Target, galectin from Ranoidea: MAADGVVLNHLNLQSGHCVEVKAIIPEGCKGFAINLGKDHKNYLLHFNARFDLHGDTHKIVCNSKEDNAWGVEQRESFFPFQEGSETSICFKYDKDKINVQLSSGENFSFPARFPSDVISFLSLEGIQLKCLTLE

Starting design, a 68-residue minibinder: MSLLSSEGDSIVAEIKLPDGRTIRVPPRLKDEEAKARVELPDGEYLFIVRLERRKNRLTIFVSEKLLQ

Computed backbone of the complex, before any changes:
Amino acid sequence: MAADGVVLNHLNLQSGHCVEVKAIIPEGCKGFAINLGKDHKNYLLHFNARFDLHGDTHKIVCNSKEDNAWGVEQRESFFPFQEGSETSICFKYDKDKINVQLSSGENFSFPARFPSDVISFLSLEGIQLKCLTLE
Amino acid sequence: MSLLSSEGDSIVAEIKLPDGRTIRVPPRLKDEEAKARVELPDGEYLFIVRLERRKNRLTIFVSEKLLQ
């Protein structure tokens, strides 16, 4: 039982600002996503944790979406998520990239593939939000 | 710089409830507007969304309480 979808519009997340997502990964979760961008058709970052989804098992798959067209996938070698557990993921916008910090210690960056002055849109899919912090 | 656009009152949080409904939470939360009741097979729940604003931080909390 949980809320598993959140959409925020009209954010003014500028270079140097961070988003921290604290959430519970539901039991039986096949995958979840965190999206940052301009709107639902334009993601600077689609962060997709796949437990068993699209033929992937335990894989972080990140991408961009521009005018509803997906870009080239970026895949990570670690998967520090567990069904039924709480997780915390921090995103820091740095003009030309988004830095991702996982609470387990892993980190990586994803390049900003199209120009954006600010991140104005955030959405969550398939994960149970507990606390979302912007700072 | 503000964490919200110049019209912070226009931020809309949409939260998908377990029964498939979506509640909309305006940027200036009132207790009544930040709450939704959901009937599930094991009882009635109250979902509460709370916004906390500070000088350089915005926090959104989501919680639920079994009413029965």

All structures here are predicted, and every binding outcome is computed from their interfaces rather than measured.

## Variant 1

Leu40Gln/Arg57Glu is predicted to destabilize the complex severely. In the starting design, binder Leu40 rests against target Met1, and binder Arg57 lies along target Thr133 and forms a salt bridge with target Glu135. The variant cannot be placed reliably. Charge repulsion is a plausible cause, though the lost leucine may matter too.

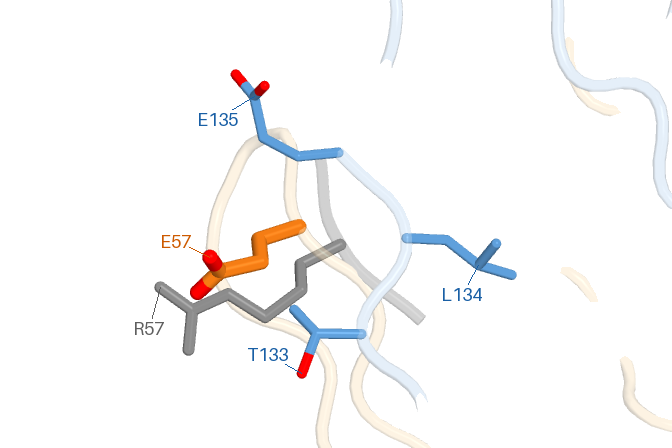
Arg57Glu beside target Thr133, Leu134 and Glu135, with the old side chain gray, the new one orange and target residues blue. These views use one predicted model apiece and draw its polar contacts as dashes; some don't hold up in repeat predictions, and the text doesn't count them.

## Variant 2

Phe61Ser leaves predicted binding essentially unchanged. The binder's phenylalanine covers target Cys131, whereas serine only grazes it and target Lys130. The aromatic ring appears dispensable, but the starting design remains the current lead.

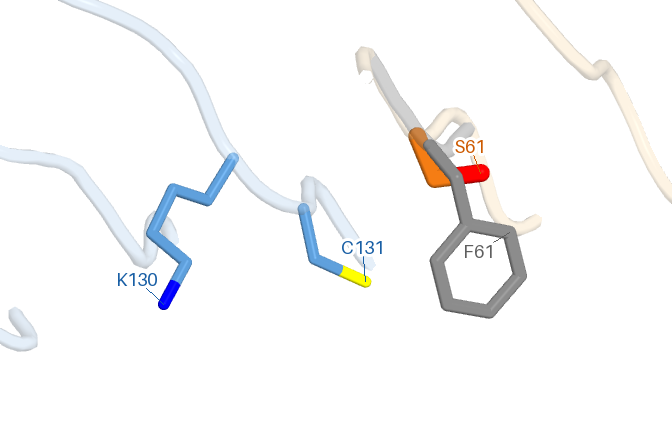
Phe61Ser near target Lys130 and Cys131.

## Variant 3

Ala13Ser/Ile15Arg is predicted to diminish binding. In the binder's first strand, Ala13 brushes target Val7 and Leu8, and Ile15 sits against target Val6. Neither replacement holds a contact, the binder shifts, and its N-terminal loop loses hydrogen bonds to target His10 and Asn12. Polar side chains probably suit this hydrophobic patch poorly.

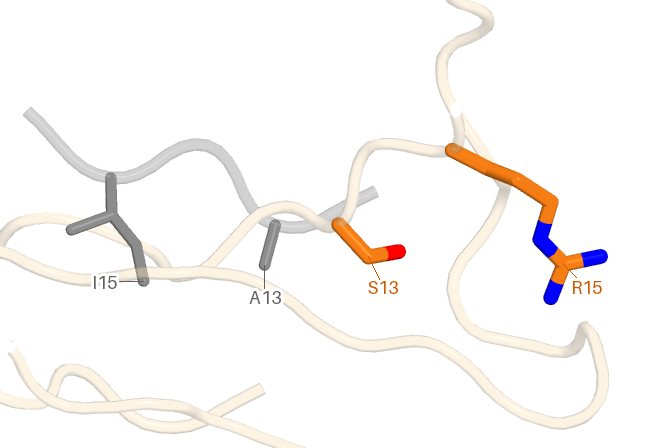
Ala13Ser/Ile15Arg, with the old binder overlaid on the new pose and no target residue close enough to draw.

## Variant 4

Ser5Pro/Arg57Lys probably diminishes predicted binding. Binder Ser5 hydrogen-bonds to the backbone of target His10, while proline, which has neither an amide hydrogen nor a hydroxyl, loses contact. Lys57 still touches target Thr133 but misses the salt bridge to target Glu135. Either mutation could contribute.

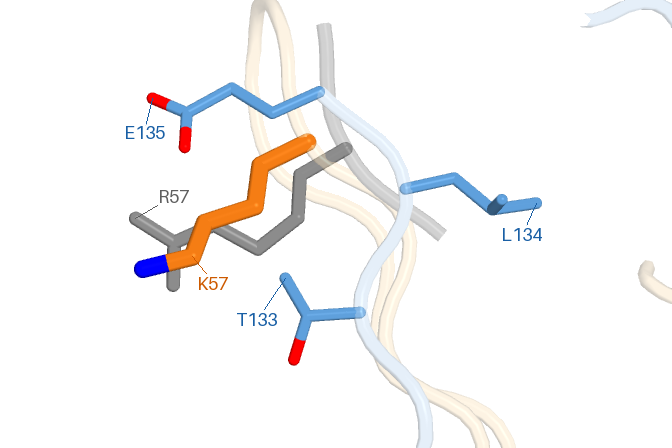
Arg57Lys beside target Thr133, Leu134 and Glu135.

## Variant 5

With Ser2Arg/Leu3Phe/Leu4Val/Glu44Ile, the complex is predicted to be destabilized. Binder residues 2 and 3 give up hydrogen bonds to target Asn12. Phe3 does not reproduce leucine's packing against target His17, Leu134 and Glu135, and Val4 leaves target Leu11. Position 44 is off the interface throughout, so the loosened N-terminal loop is the likelier cause.

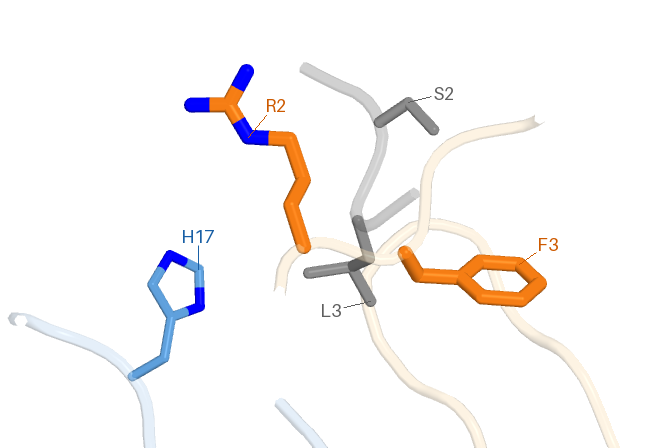
Ser2Arg/Leu3Phe near target His17, with the old binder overlaid on the new pose.

## Variant 6

Leu3Tyr/Tyr45Asp/Thr59Ser/Glu64Asp is predicted to diminish binding sharply. Of the original binder residues, only Leu3 has substantial target contacts; Tyr45 and Glu64 skim target Met1, and Thr59 skims target residues 131 to 133. No dependable pose emerges, so the contacts cannot identify a cause.

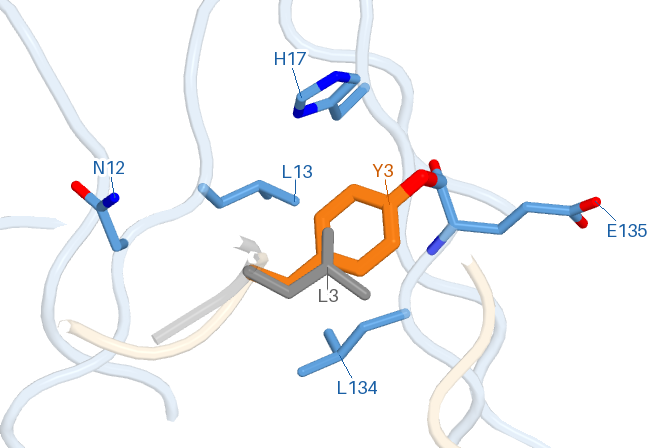
Leu3Tyr among target Asn12, His17, Leu134 and Glu135.

## Variant 7

A large destabilization of the complex is predicted for Leu3Val/Ile11Thr/Ile15Tyr/Arg57His. The mutations reach the binder's loop, its hydrophobic contact with target Val6 and its salt bridge to target Glu135 all at once. The resulting pose is too uncertain to separate their effects.

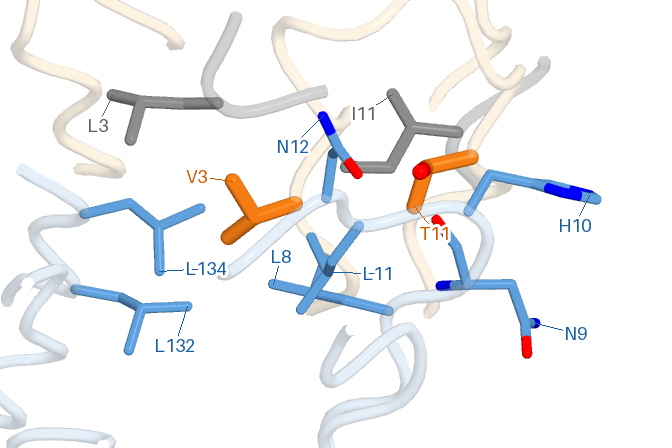
Leu3Val/Ile11Thr overlaid on the earlier design's pose, near target Leu8 to Asn12, Leu132 and Leu134.

## Variant 8

Ser6Pro is predicted to boost binding and becomes the current lead. Neither residue holds a target contact, so the effect is presumably indirect, perhaps through proline stiffening the loop. Binder Val12 now meets target His10, Tyr45 meets target Ala2, and Thr59 hydrogen-bonds to target Thr133. Some packing is lost, including that of binder Arg57 against target Glu135.

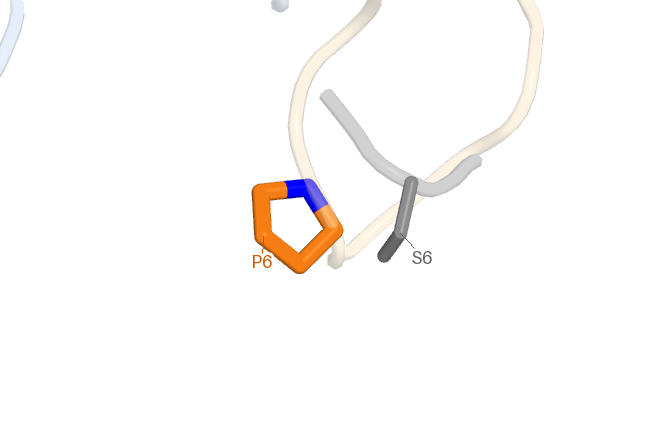
Ser6Pro, with no target residue close enough to draw.

## Variant 9

Pro27Ala/Val62Leu is predicted to stabilize the complex, and both mutations carry forward. In the binder's fifth strand, Leu62 keeps valine's backbone hydrogen bond to target Lys130 and its packing with target Leu129, while also reaching target Val6. Binder Glu14 gains a hydrogen bond to target Asn9. The longer hydrophobic side chain is an attractive explanation, but Ala27, although outside the interface, may contribute.

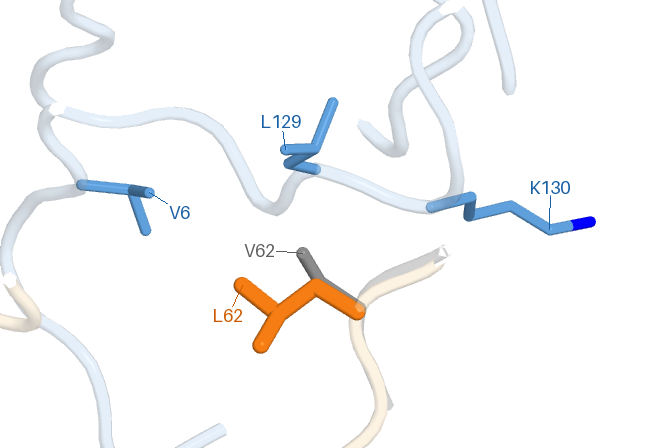
Val62Leu with target Val6, Leu129 and Lys130.

## Variant 10

Ser5Met/Ile11Leu/Arg57Leu/Leu58Arg is predicted to diminish binding greatly relative to the current lead. Binder Leu57 still touches target Thr133, and Arg58 retains the backbone bond to target Leu134, though it brings a charge beside that hydrophobic residue. The clearer losses lie elsewhere: Met5 and Leu11 of the binder disengage, and its loop sheds hydrogen bonds to target His10 and Asn12.

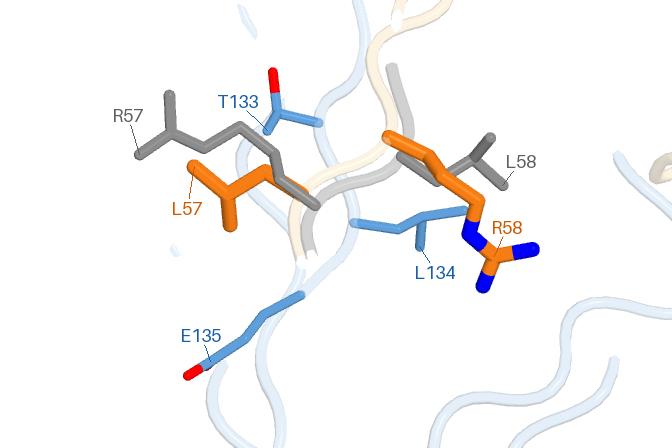
Arg57Leu/Leu58Arg beside target Thr133, Leu134 and Glu135.

## Variant 11

For Ile11Met/Ala13Arg/Lys16Glu/Leu62Tyr, the prediction is a strongly destabilized complex. No reliable pose is found, so any explanation is tentative. Binder Lys16 pairs with the backbone of target Asp4 and Gly5, where glutamate would put like charges close together. Arg13 and Tyr62 may also crowd the hydrophobic stretch from target Val6 to Leu8.

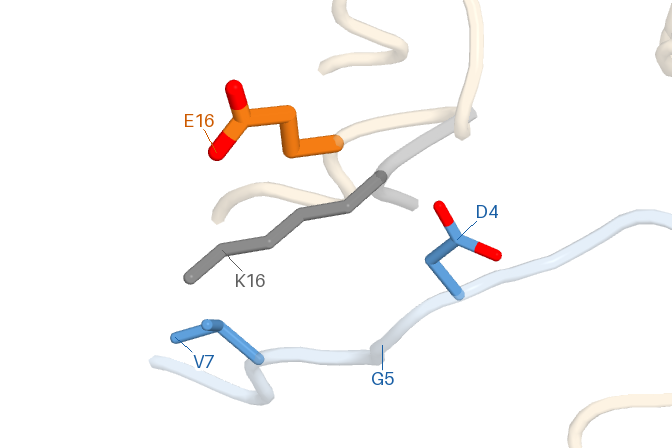
Lys16Glu overlaid on the earlier design's pose, near target Asp4, Gly5 and Val7.

## Variant 12

Glu14Val/Leu17Gln is predicted to diminish binding substantially. Binder Val14 preserves backbone pairing with target Val7 but cannot make glutamate's side-chain hydrogen bond to target Asn9. Gln17 loses leucine's light contact with target Ala2 and Asp4. Bonds from binder Lys16 to target Asp4 and from binder Thr59 to target Thr133 also vanish, suggesting that both strands loosen.

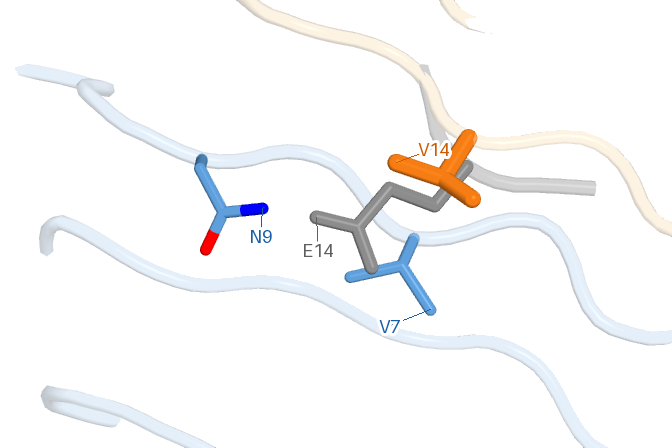
Glu14Val beside target Val7 and Asn9.

## Variant 13

Leu3Pro has little effect on predicted binding and is not kept. Proline still touches target Leu134 but gives up leucine's contacts with target Asn12, His17 and Glu135, and binder Ser5 releases target His10. These loop contacts appear expendable here, which cautions against blaming the earlier declines on their loss alone.

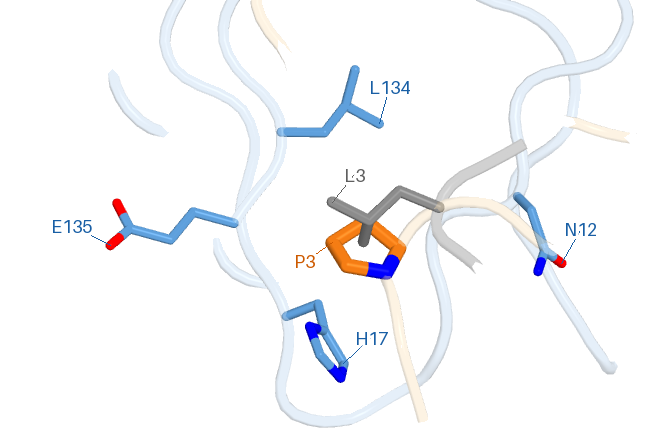
Leu3Pro near target Asn12, His17, Leu134 and Glu135.

## Variant 14

Val12Ser/Glu14Lys/Arg57Lys/Glu64Asp is predicted to destabilize the complex. Binder positions 12 and 14 keep their backbone pairing, and Lys57 touches target Thr133 and Glu135. However, Lys14 loses the hydrogen bond to target Asn9. The shorter Asp64 also misses the bonds that glutamate makes in the current lead to the backbone of target Ala2 and Ala3. These side-chain losses may explain the decline.

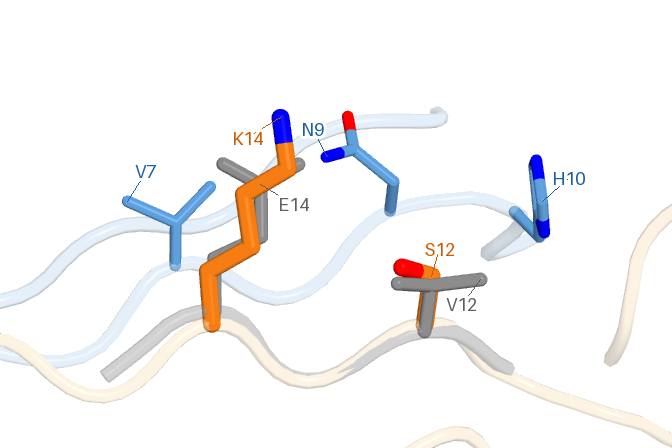
Val12Ser/Glu14Lys beside target Val7, Asn9 and His10.

## Variant 15

Predicted binding holds steady with Leu4Thr/Tyr45Phe, and the current lead stays. Binder Thr4 only brushes target His10 to Asn12, dropping a backbone hydrogen bond to the latter. Phe45 rests on target Ala2 just as tyrosine does, so the hydroxyl seems unnecessary.

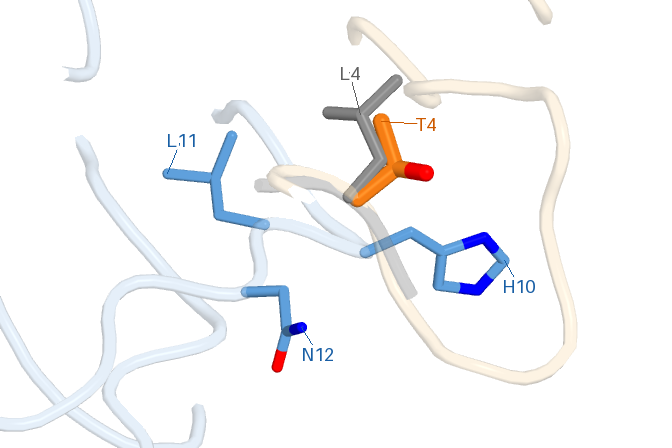
Leu4Thr near target His10, Leu11 and Asn12.

## Variant 16

Val12Phe/Leu62Gln is predicted to diminish binding drastically. Binder Phe12 leans on target His10 but loses valine's backbone bond to target Asn9. Gln62 still contacts target Leu129 and Lys130, yet no longer reaches target Val6. Disrupted strand pairing and a polar amide in a hydrophobic site are both plausible causes.

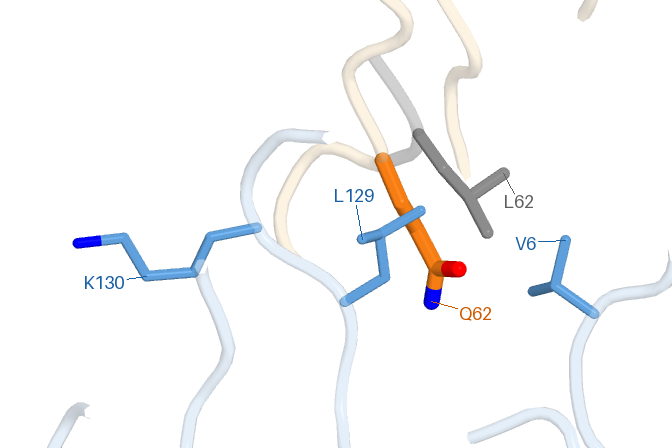
Leu62Gln with target Val6, Leu129 and Lys130.

## Variant 17

Arg57Gln is predicted to leave the complex about as stable as before, and is not adopted. Like the current lead's arginine, glutamine lies against target Thr133, and it adds a hydrogen bond to target Glu135. A positive charge therefore seems optional here.

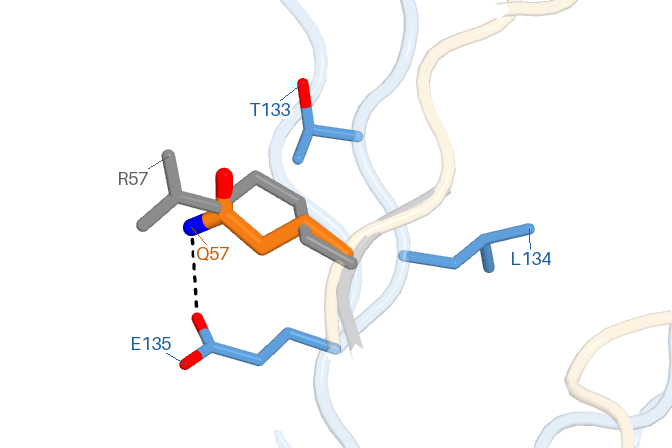
Arg57Gln beside target Thr133, Leu134 and Glu135.

## Variant 18

Leu3Pro/Glu7Gln/Val25Arg/Asn56Asp is predicted to boost binding and becomes the current lead. The binder's loop rearranges: Pro3 largely withdraws, and Leu4 takes over packing against target Leu134 and Glu135. Where Glu7 had no lasting contact, Gln7 lies along target His10 to Asn12 and replaces Ser5 as the backbone partner of target His10. Binder Arg25 stays off the interface, and Asp56 remains marginal. Since Leu3Pro alone is neutral, Gln7 is a plausible contributor, though it is never tested separately.

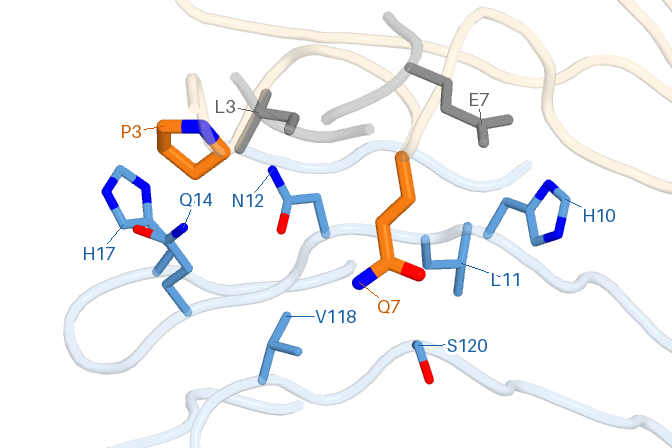
Leu3Pro/Glu7Gln near target His10, Leu11, Asn12, Gln14 and His17.

## What the target wants

Variant 18 is the best design overall, with a confidently modelled interface and much stronger predicted binding than the start. It carries Leu3Pro/Ser6Pro/Glu7Gln/Val25Arg/Pro27Ala/Asn56Asp/Val62Leu.

Final design: MSPLSPQGDSIVAEIKLPDGRTIRRPARLKDEEAKARVELPDGEYLFIVRLERRKDRLTIFLSEKLLQ

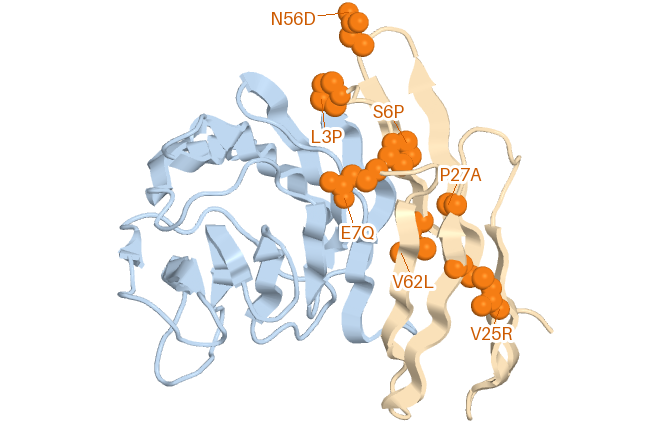
The final complex, with the target pale blue, the binder pale orange and side chains that differ from the start as orange spheres.

The predictions favor a binder that pairs backbones with both of the target's terminal strands. Binder positions 12, 14 and 16 pair along target Asp4 to Asn9, while positions 58, 60 and 62 pair with target Leu134, Leu132 and Lys130. Aliphatic side chains suit binder Ile11, Leu58, Ile60 and Leu62, which cover target Val6, Leu8, Leu11, Leu129, Leu132 and Leu134.

Around this core, the models favor hydrogen-bonding side chains: binder Glu14 for target Asn9, Thr59 for target Thr133, and Glu64 for the backbone of target Ala2. In the binder's loop, Pro6 improves predicted binding on its own, and Gln7 fits against target His10 to Asn12. There is latitude at binder position 57 (arginine or glutamine), 45 (tyrosine or phenylalanine) and 61, where serine is tolerated in the starting design.

The predictions argue against acidic residues facing target Asp4 or Glu135, polar or bulky replacements at binder positions 13, 15 and 62, a large ring at 12, and loss of the glutamate at 14. These cautions come from variants with several mutations, so each remains an inference.